A histidine that accepts and passes on a phosphoryl group marks the binding site on the target, the phosphocarrier protein HPr from an Actinomycetes bacterium. The binder is a 63-residue minibinder. All structures here are predicted, and every binding outcome is computed from them rather than measured.

Target sequence: MKTFKVKIQNSEGLHARPASQLVSLCHRFESNITLTFADMEADGKNITEALGLGAEKDDELIIRAEGKDESEVKEALKKLFTANAPETEKVQEYGDH

Starting binder, the first baseline: NPLDRRWTPEDFLIVMDRIIENSKTDKSFIEQGYAFIDMIKDRMEGLTEEQMLAYFEEGIAAN

Co-folded model of the target and the binder:
Amino acid sequence: MKTFKVKIQNSEGLHARPASQLVSLCHRFESNITLTFADMEADGKNITEALGLGAEKDDELIIRAEGKDESEVKEALKKLFTANAPETEKVQEYGDH
Amino acid sequence: NPLDRRWTPEDFLIVMDRIIENSKTDKSFIEQGYAFIDMIKDRMEGLTEEQMLAYFEEGIAAN
Repeated sequence: MKTFKVKIQNSEGLHARPASQLVSLCHRFESNITLTFADMEADGKNITEALGLGAEKDDELIIRAEGKDESEVKEALKKLFTANAPETEKVQEYGDH
Repeated sequence: NPLDRRWTPEDFLIVMDRIIENSKTDKSFIEQGYAFIDMIKDRMEGLTEEQMLAYFEEGIAAN
């Protein structure tokens, strides 16, 4: 099991395009993926649950990946949230410090 | 409140087109499409629930 944090850098928050990108990416993996924000949990493969978190720019998500490809999930999701960062923050690594 | 955010036709299409595409390989996205429309219908600008359903149902029928 892999548990890690990502920061929402996109000005839209976890809305239409960022949420669709997240869910489509999660769907490519076999692992169970859980997103946690503000004491709410969402299935990372379910678009209505992901949108329902209501996460905005600068909010942090706790992501739990559990399955045979859980390490690949961690790498893919960290890259996704880094690629969505404003240009001045793209070289900044996000994660546990 | 981001949960009270109004939905534009552009944002609807971004999400719905992805749901329709994913439904080609995973039929759980059919139920997610209906759930999405139900979630946003009262905050949807420029499209009625009937119009959203018609777009979605035509999209998945072409699969």

## Design 1

With D11L, N22L, Q32W and A35H, the binder is predicted to bind far less tightly. It has no reliable pose, so the cause is uncertain. In the baseline, binder D11 hydrogen-bonds to target H15, and binder Q32 to the backbone of target K45 and I47. Leucine and tryptophan are unlikely to reproduce those bonds.

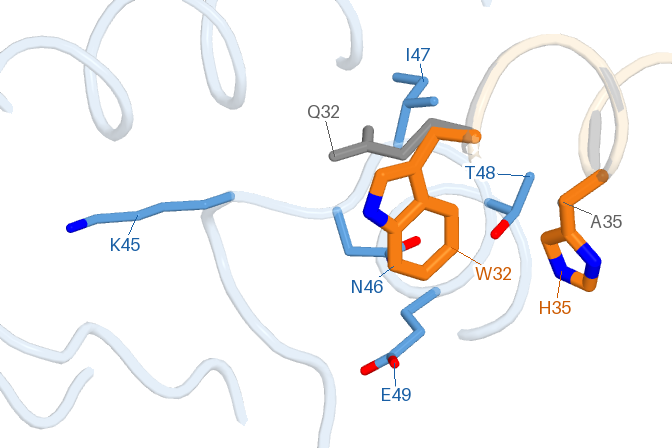
Q32W and A35H laid onto the baseline pose near target K45 to E49, with old side chains gray, new ones orange and target residues blue. Throughout, dashed lines are the polar contacts of just the one model drawn; some don't hold up in repeat predictions, and the text doesn't count them.

## Design 2

The P2S, F29L, Q32E, F36Y form performs far worse than the baseline in prediction, and its placement is uncertain. The original F29 rests on target V23 and H27, and F36 on target L51. Glutamate at binder position 32 lacks glutamine's hydrogen-bond donor, one possible cause among several.

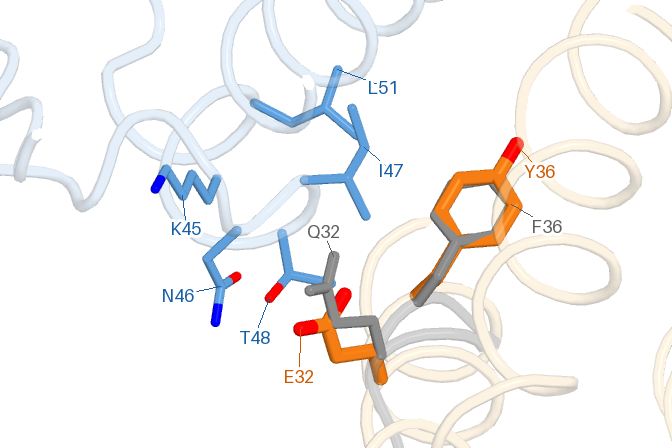
Q32E and F36Y with target K45 to T48 and L51.

## Design 3

Predicted affinity following L3I, F29I, A35L and F36I falls sharply, with no dependable pose. All the new side chains are hydrophobic, so shape may matter: isoleucine cannot supply the flat rings that meet target V23, H27 and L51.

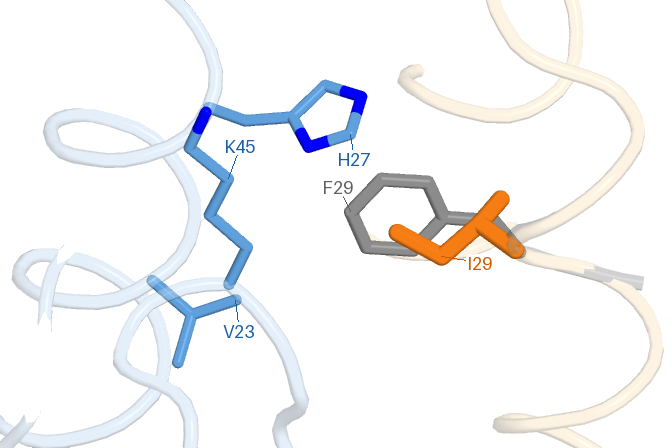
F29I laid onto the baseline pose beside target V23, H27 and K45.

## Design 4

Grafting W7Q onto the baseline greatly loosens its modelled grip. The tryptophan, in the binder's opening loop, covers target H15, A16 and L51, while glutamine makes no lasting contact. Binder R5 and D11 also lose their hydrogen bonds to target H15, and new contacts from the first three binder residues do not compensate. The indole probably both buries this patch and positions its neighbors.

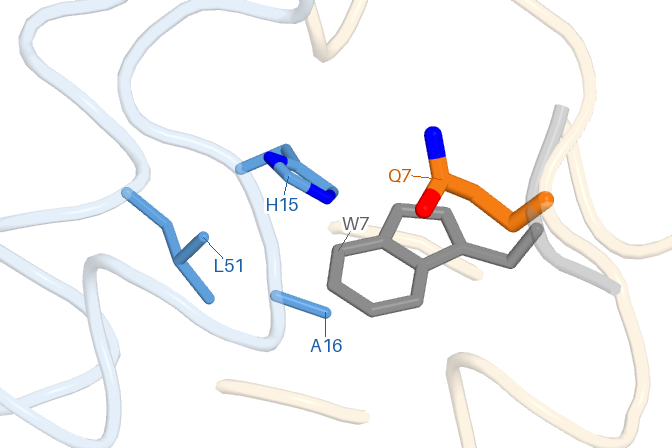
W7Q with target H15, A16 and L51.

## Design 5

V15T is predicted to make a better binder, and it joins the baseline. In binder helix 1, valine touches target A16, whereas threonine lies against target I47. Binder I14 also leaves target A16. A small shift in seating may suit the helix, though the contacts do not clearly explain the gain.

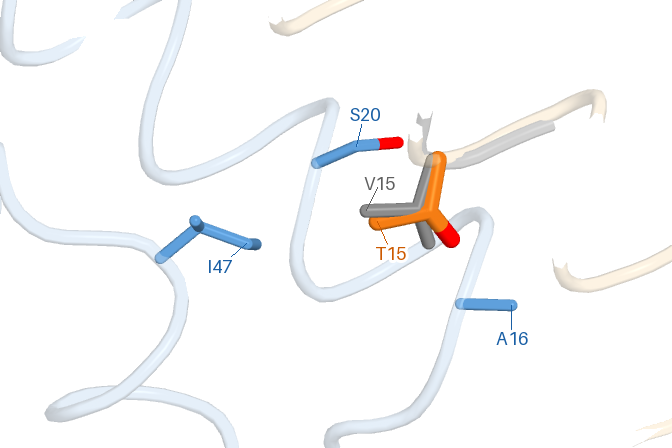
V15T with target A16, S20 and I47.

## Design 6

With P2A, I14V, F29H and M39A, the modelled binder holds far less tightly and has no trustworthy pose. Each change shrinks a contacting side chain or makes it more polar. That plausibly weakens binder I14's contact with target R17 and binder M39's with target T48 and L51, among others.

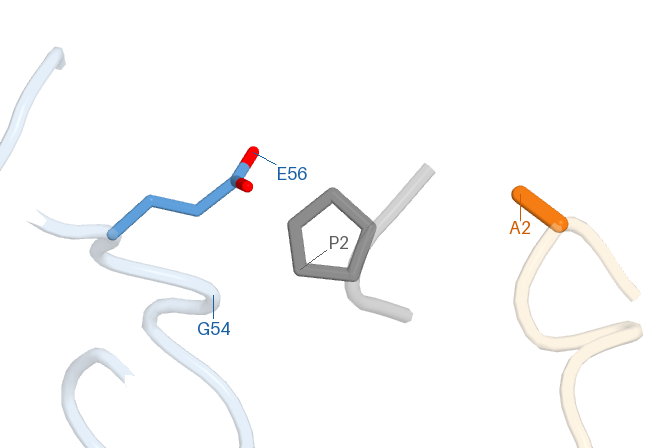
P2A laid onto the baseline pose near target G54 and E56.

## Design 7

The P2N, R18A form is predicted to outperform the baseline, and both changes carry forward. Asparagine keeps proline's contacts with target G54 and E56 and hydrogen-bonds to the backbone of target A55. The backbone at binder positions 1 and 2 now bonds to target E56, plausibly helped by the NH that proline lacks. Meanwhile, alanine in helix 1 only grazes target S20 and S24, where arginine rested. The new bonds are an attractive explanation, but neither change is tested alone.

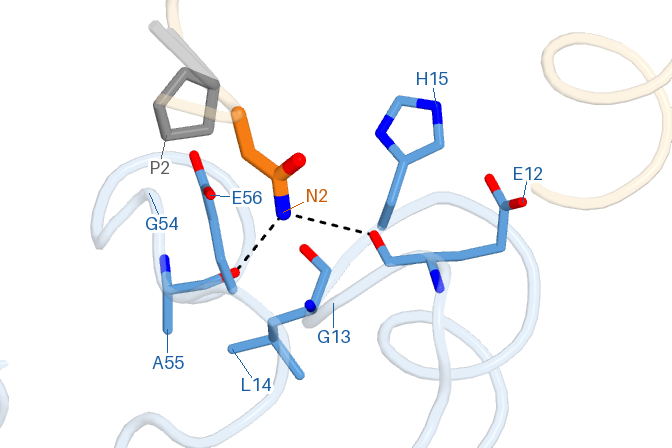
P2N with target E12 to H15 and G54 to E56.

## Design 8

Computed affinity following D4G, R6K, A35V and M39Y increases, and all four enter the baseline. Binder positions 4 and 6 make no sustained target contact before or after. In helix 2, valine settles against target T48, which alanine by now only brushes, and tyrosine takes over methionine's contacts with target T48 and L51. Fuller coverage of this patch may account for the gain.

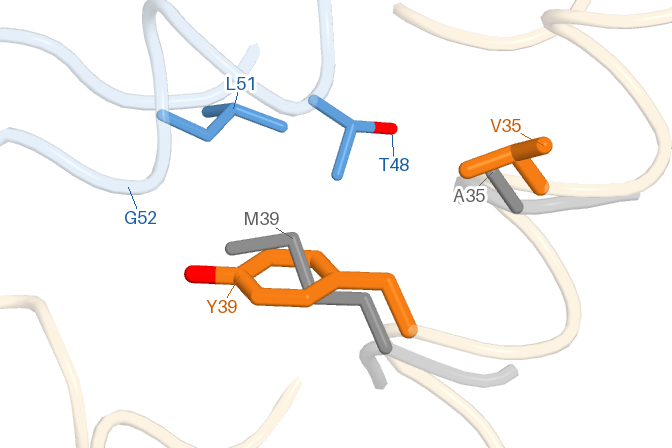
M39Y and A35V with target T48, L51 and G52.

## Design 9

Adding R5L, T25K, D26V and Q32I greatly weakens the predicted grip and leaves the pose unresolved. In the baseline, binder R5 bonds to the backbone of target E12, while binder T25 bonds to target H27 and D26 touches it. Leucine and isoleucine side chains cannot replace the hydrogen bonds of binder R5 and Q32, a possible reason for the loss.

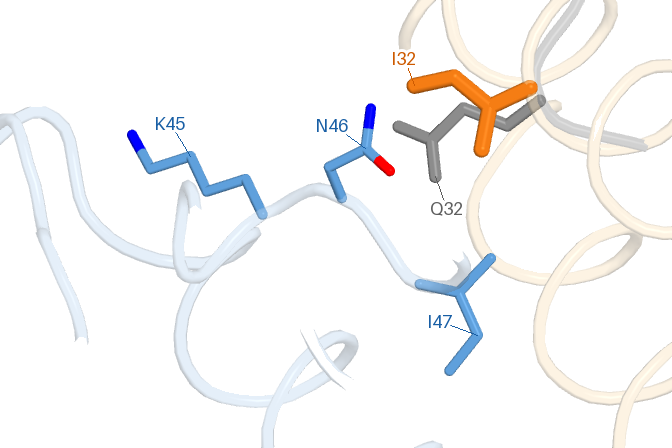
Q32I laid onto the baseline pose near target K45, N46 and I47.

## Design 10

L3Y with D11G is predicted to leave a far poorer binder. Leucine lies over target G52 and G54; tyrosine instead meets L51 and G52 and bonds to the T48 backbone. Glycine gives up aspartate's bond to target H15 and most of its contact with A16. Binder N1 and N2 lose their bonds to target E56 and A55, respectively. The larger ring may displace the loop, or glycine may unsettle helix 1.

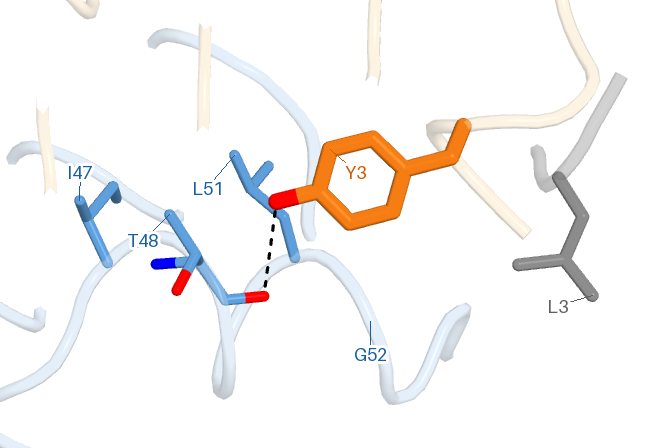
L3Y with target I47, T48, L51 and G52, the old binder laid onto the new pose.

## Design 11

With R5L and F29G, the binder is expected to bind less tightly. Leucine still touches target H15 but drops the bond to the E12 backbone, and glycine leaves target V23 and H27 without their ring partner. Binder D11, T25 and Q32 also lose bonds to target H15, H27 and I47, respectively, suggesting that the disturbance spreads.

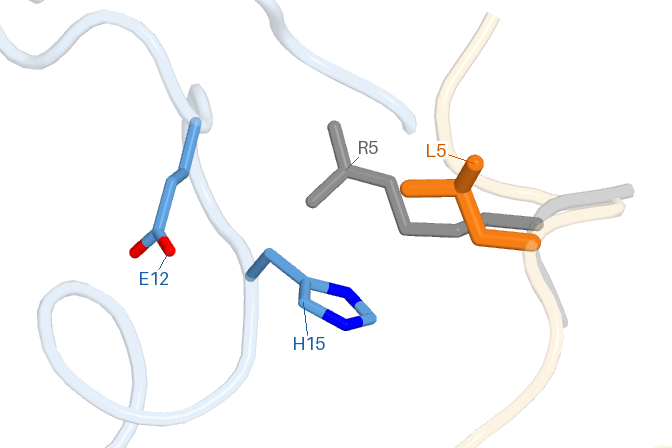
R5L with target E12 and H15.

## Design 12

The W7I form performs far worse than the baseline in prediction. Like glutamine, isoleucine fails to keep contact with target H15, A16 and L51. Hydrophobicity alone seems insufficient here, and the indole's reach and breadth probably matter.

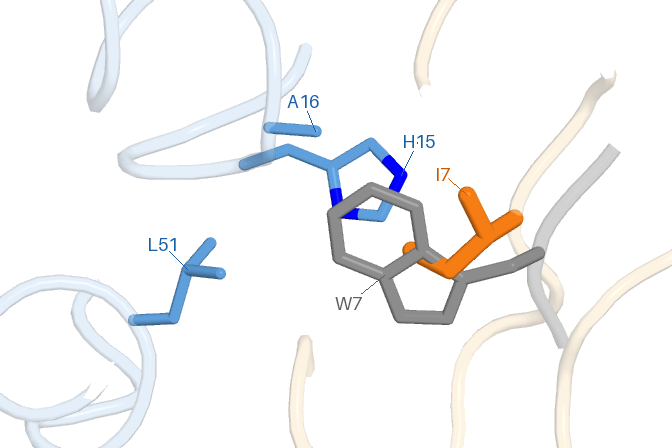
W7I with target H15, A16 and L51.

## Design 13

Predicted affinity following L3M, R5K, K27E and Y39M decreases. Lysine keeps arginine's contacts and adds a salt bridge to target E56, yet binder N2 loses its bonds to target A55 and E56. The methionine at position 3 touches target G52 but misses G54. Binder position 39 keeps the same partners, and position 27 stays off the interface. The new salt bridge may not repay a loosened N-terminus.

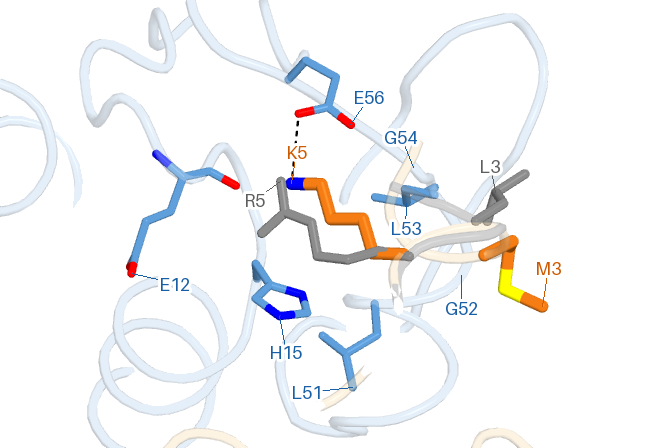
R5K and L3M with target E12, H15, L51 to G54 and E56.

## Design 14

Grafting L3V, I14S, F29W and F36G onto the baseline sharply loosens its computed grip, and no credible pose emerges. Smaller side chains may withdraw from target G52, G54, R17 and L51, while tryptophan may crowd target V23 and H27. These effects cannot be separated.

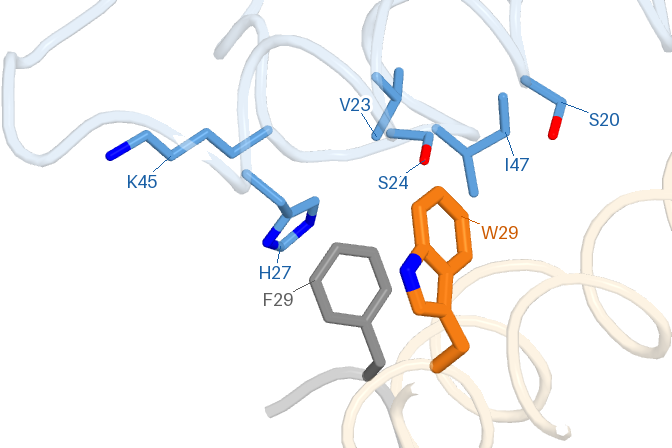
F29W with target S20, V23, S24, H27, K45 and I47.

## Design 15

N2L with Q32L is predicted to give a far poorer binder, without a dependable pose. Both changes swap an amide for a hydrocarbon of similar size. The likely cost is hydrogen bonding to the target backbone, at A55 for binder N2 and at K45 and I47 for binder Q32.

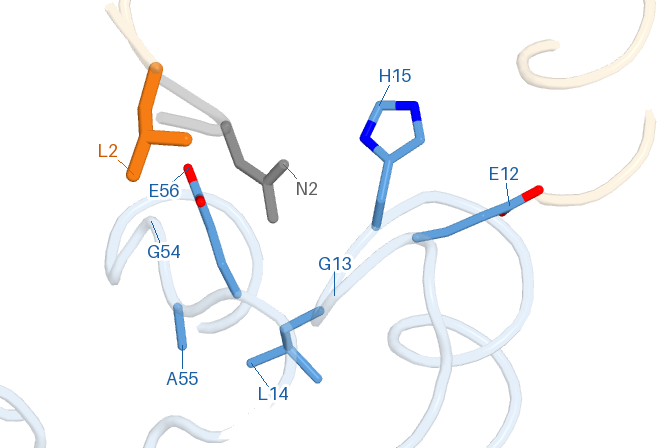
N2L laid onto the baseline pose near target E12 to H15 and G54 to E56.

## Design 16

With D11T, the binder is predicted to bind about as tightly, and the baseline stays. Threonine keeps the contact with target A16 and loses the bond to H15, but also removes a negative charge near target E12. The two effects may cancel.

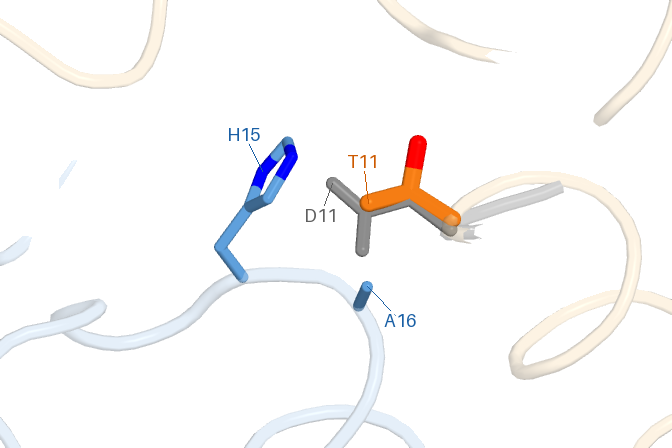
D11T with target H15 and A16.

## What this target wants

The best binder is design 8, which carries P2N, D4G, R6K, V15T, R18A, A35V and M39Y. It is predicted to bind far better than the start, with a confidently modelled interface.

Final sequence: NNLGRKWTPEDFLITMDAIIENSKTDKSFIEQGYVFIDYIKDRMEGLTEEQMLAYFEEGIAAN

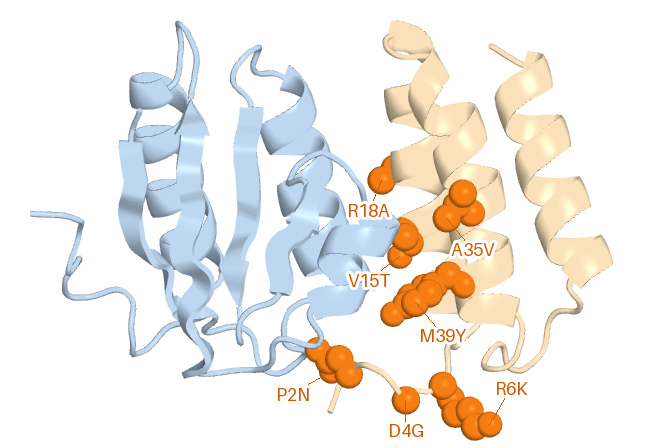
The final complex, with the target pale blue, the binder pale orange and side chains that differ from the start as orange spheres.

The predictions most clearly favor a broad aromatic at binder position 7, where tryptophan spans target H15, A16 and L51. Threonine is preferred to valine at binder position 15, beside target I47. Binder position 11 accepts aspartate or threonine, so its bond to target H15 looks dispensable.

The remaining preferences are less certain because they come from combined changes. The models favor hydrogen bonds to the target backbone from binder N2, R5 and Q32, and leucine at position 3 over target G52 and G54. In helix 2, they favor F29 against target V23 and H27, with V35, F36 and Y39 covering target T48 and L51.

They disfavor trading W7 for a smaller side chain, swapping the backbone-binding residues for hydrocarbons, replacing the phenylalanines, and adding contacts at the expense of the N-terminal hydrogen bonds.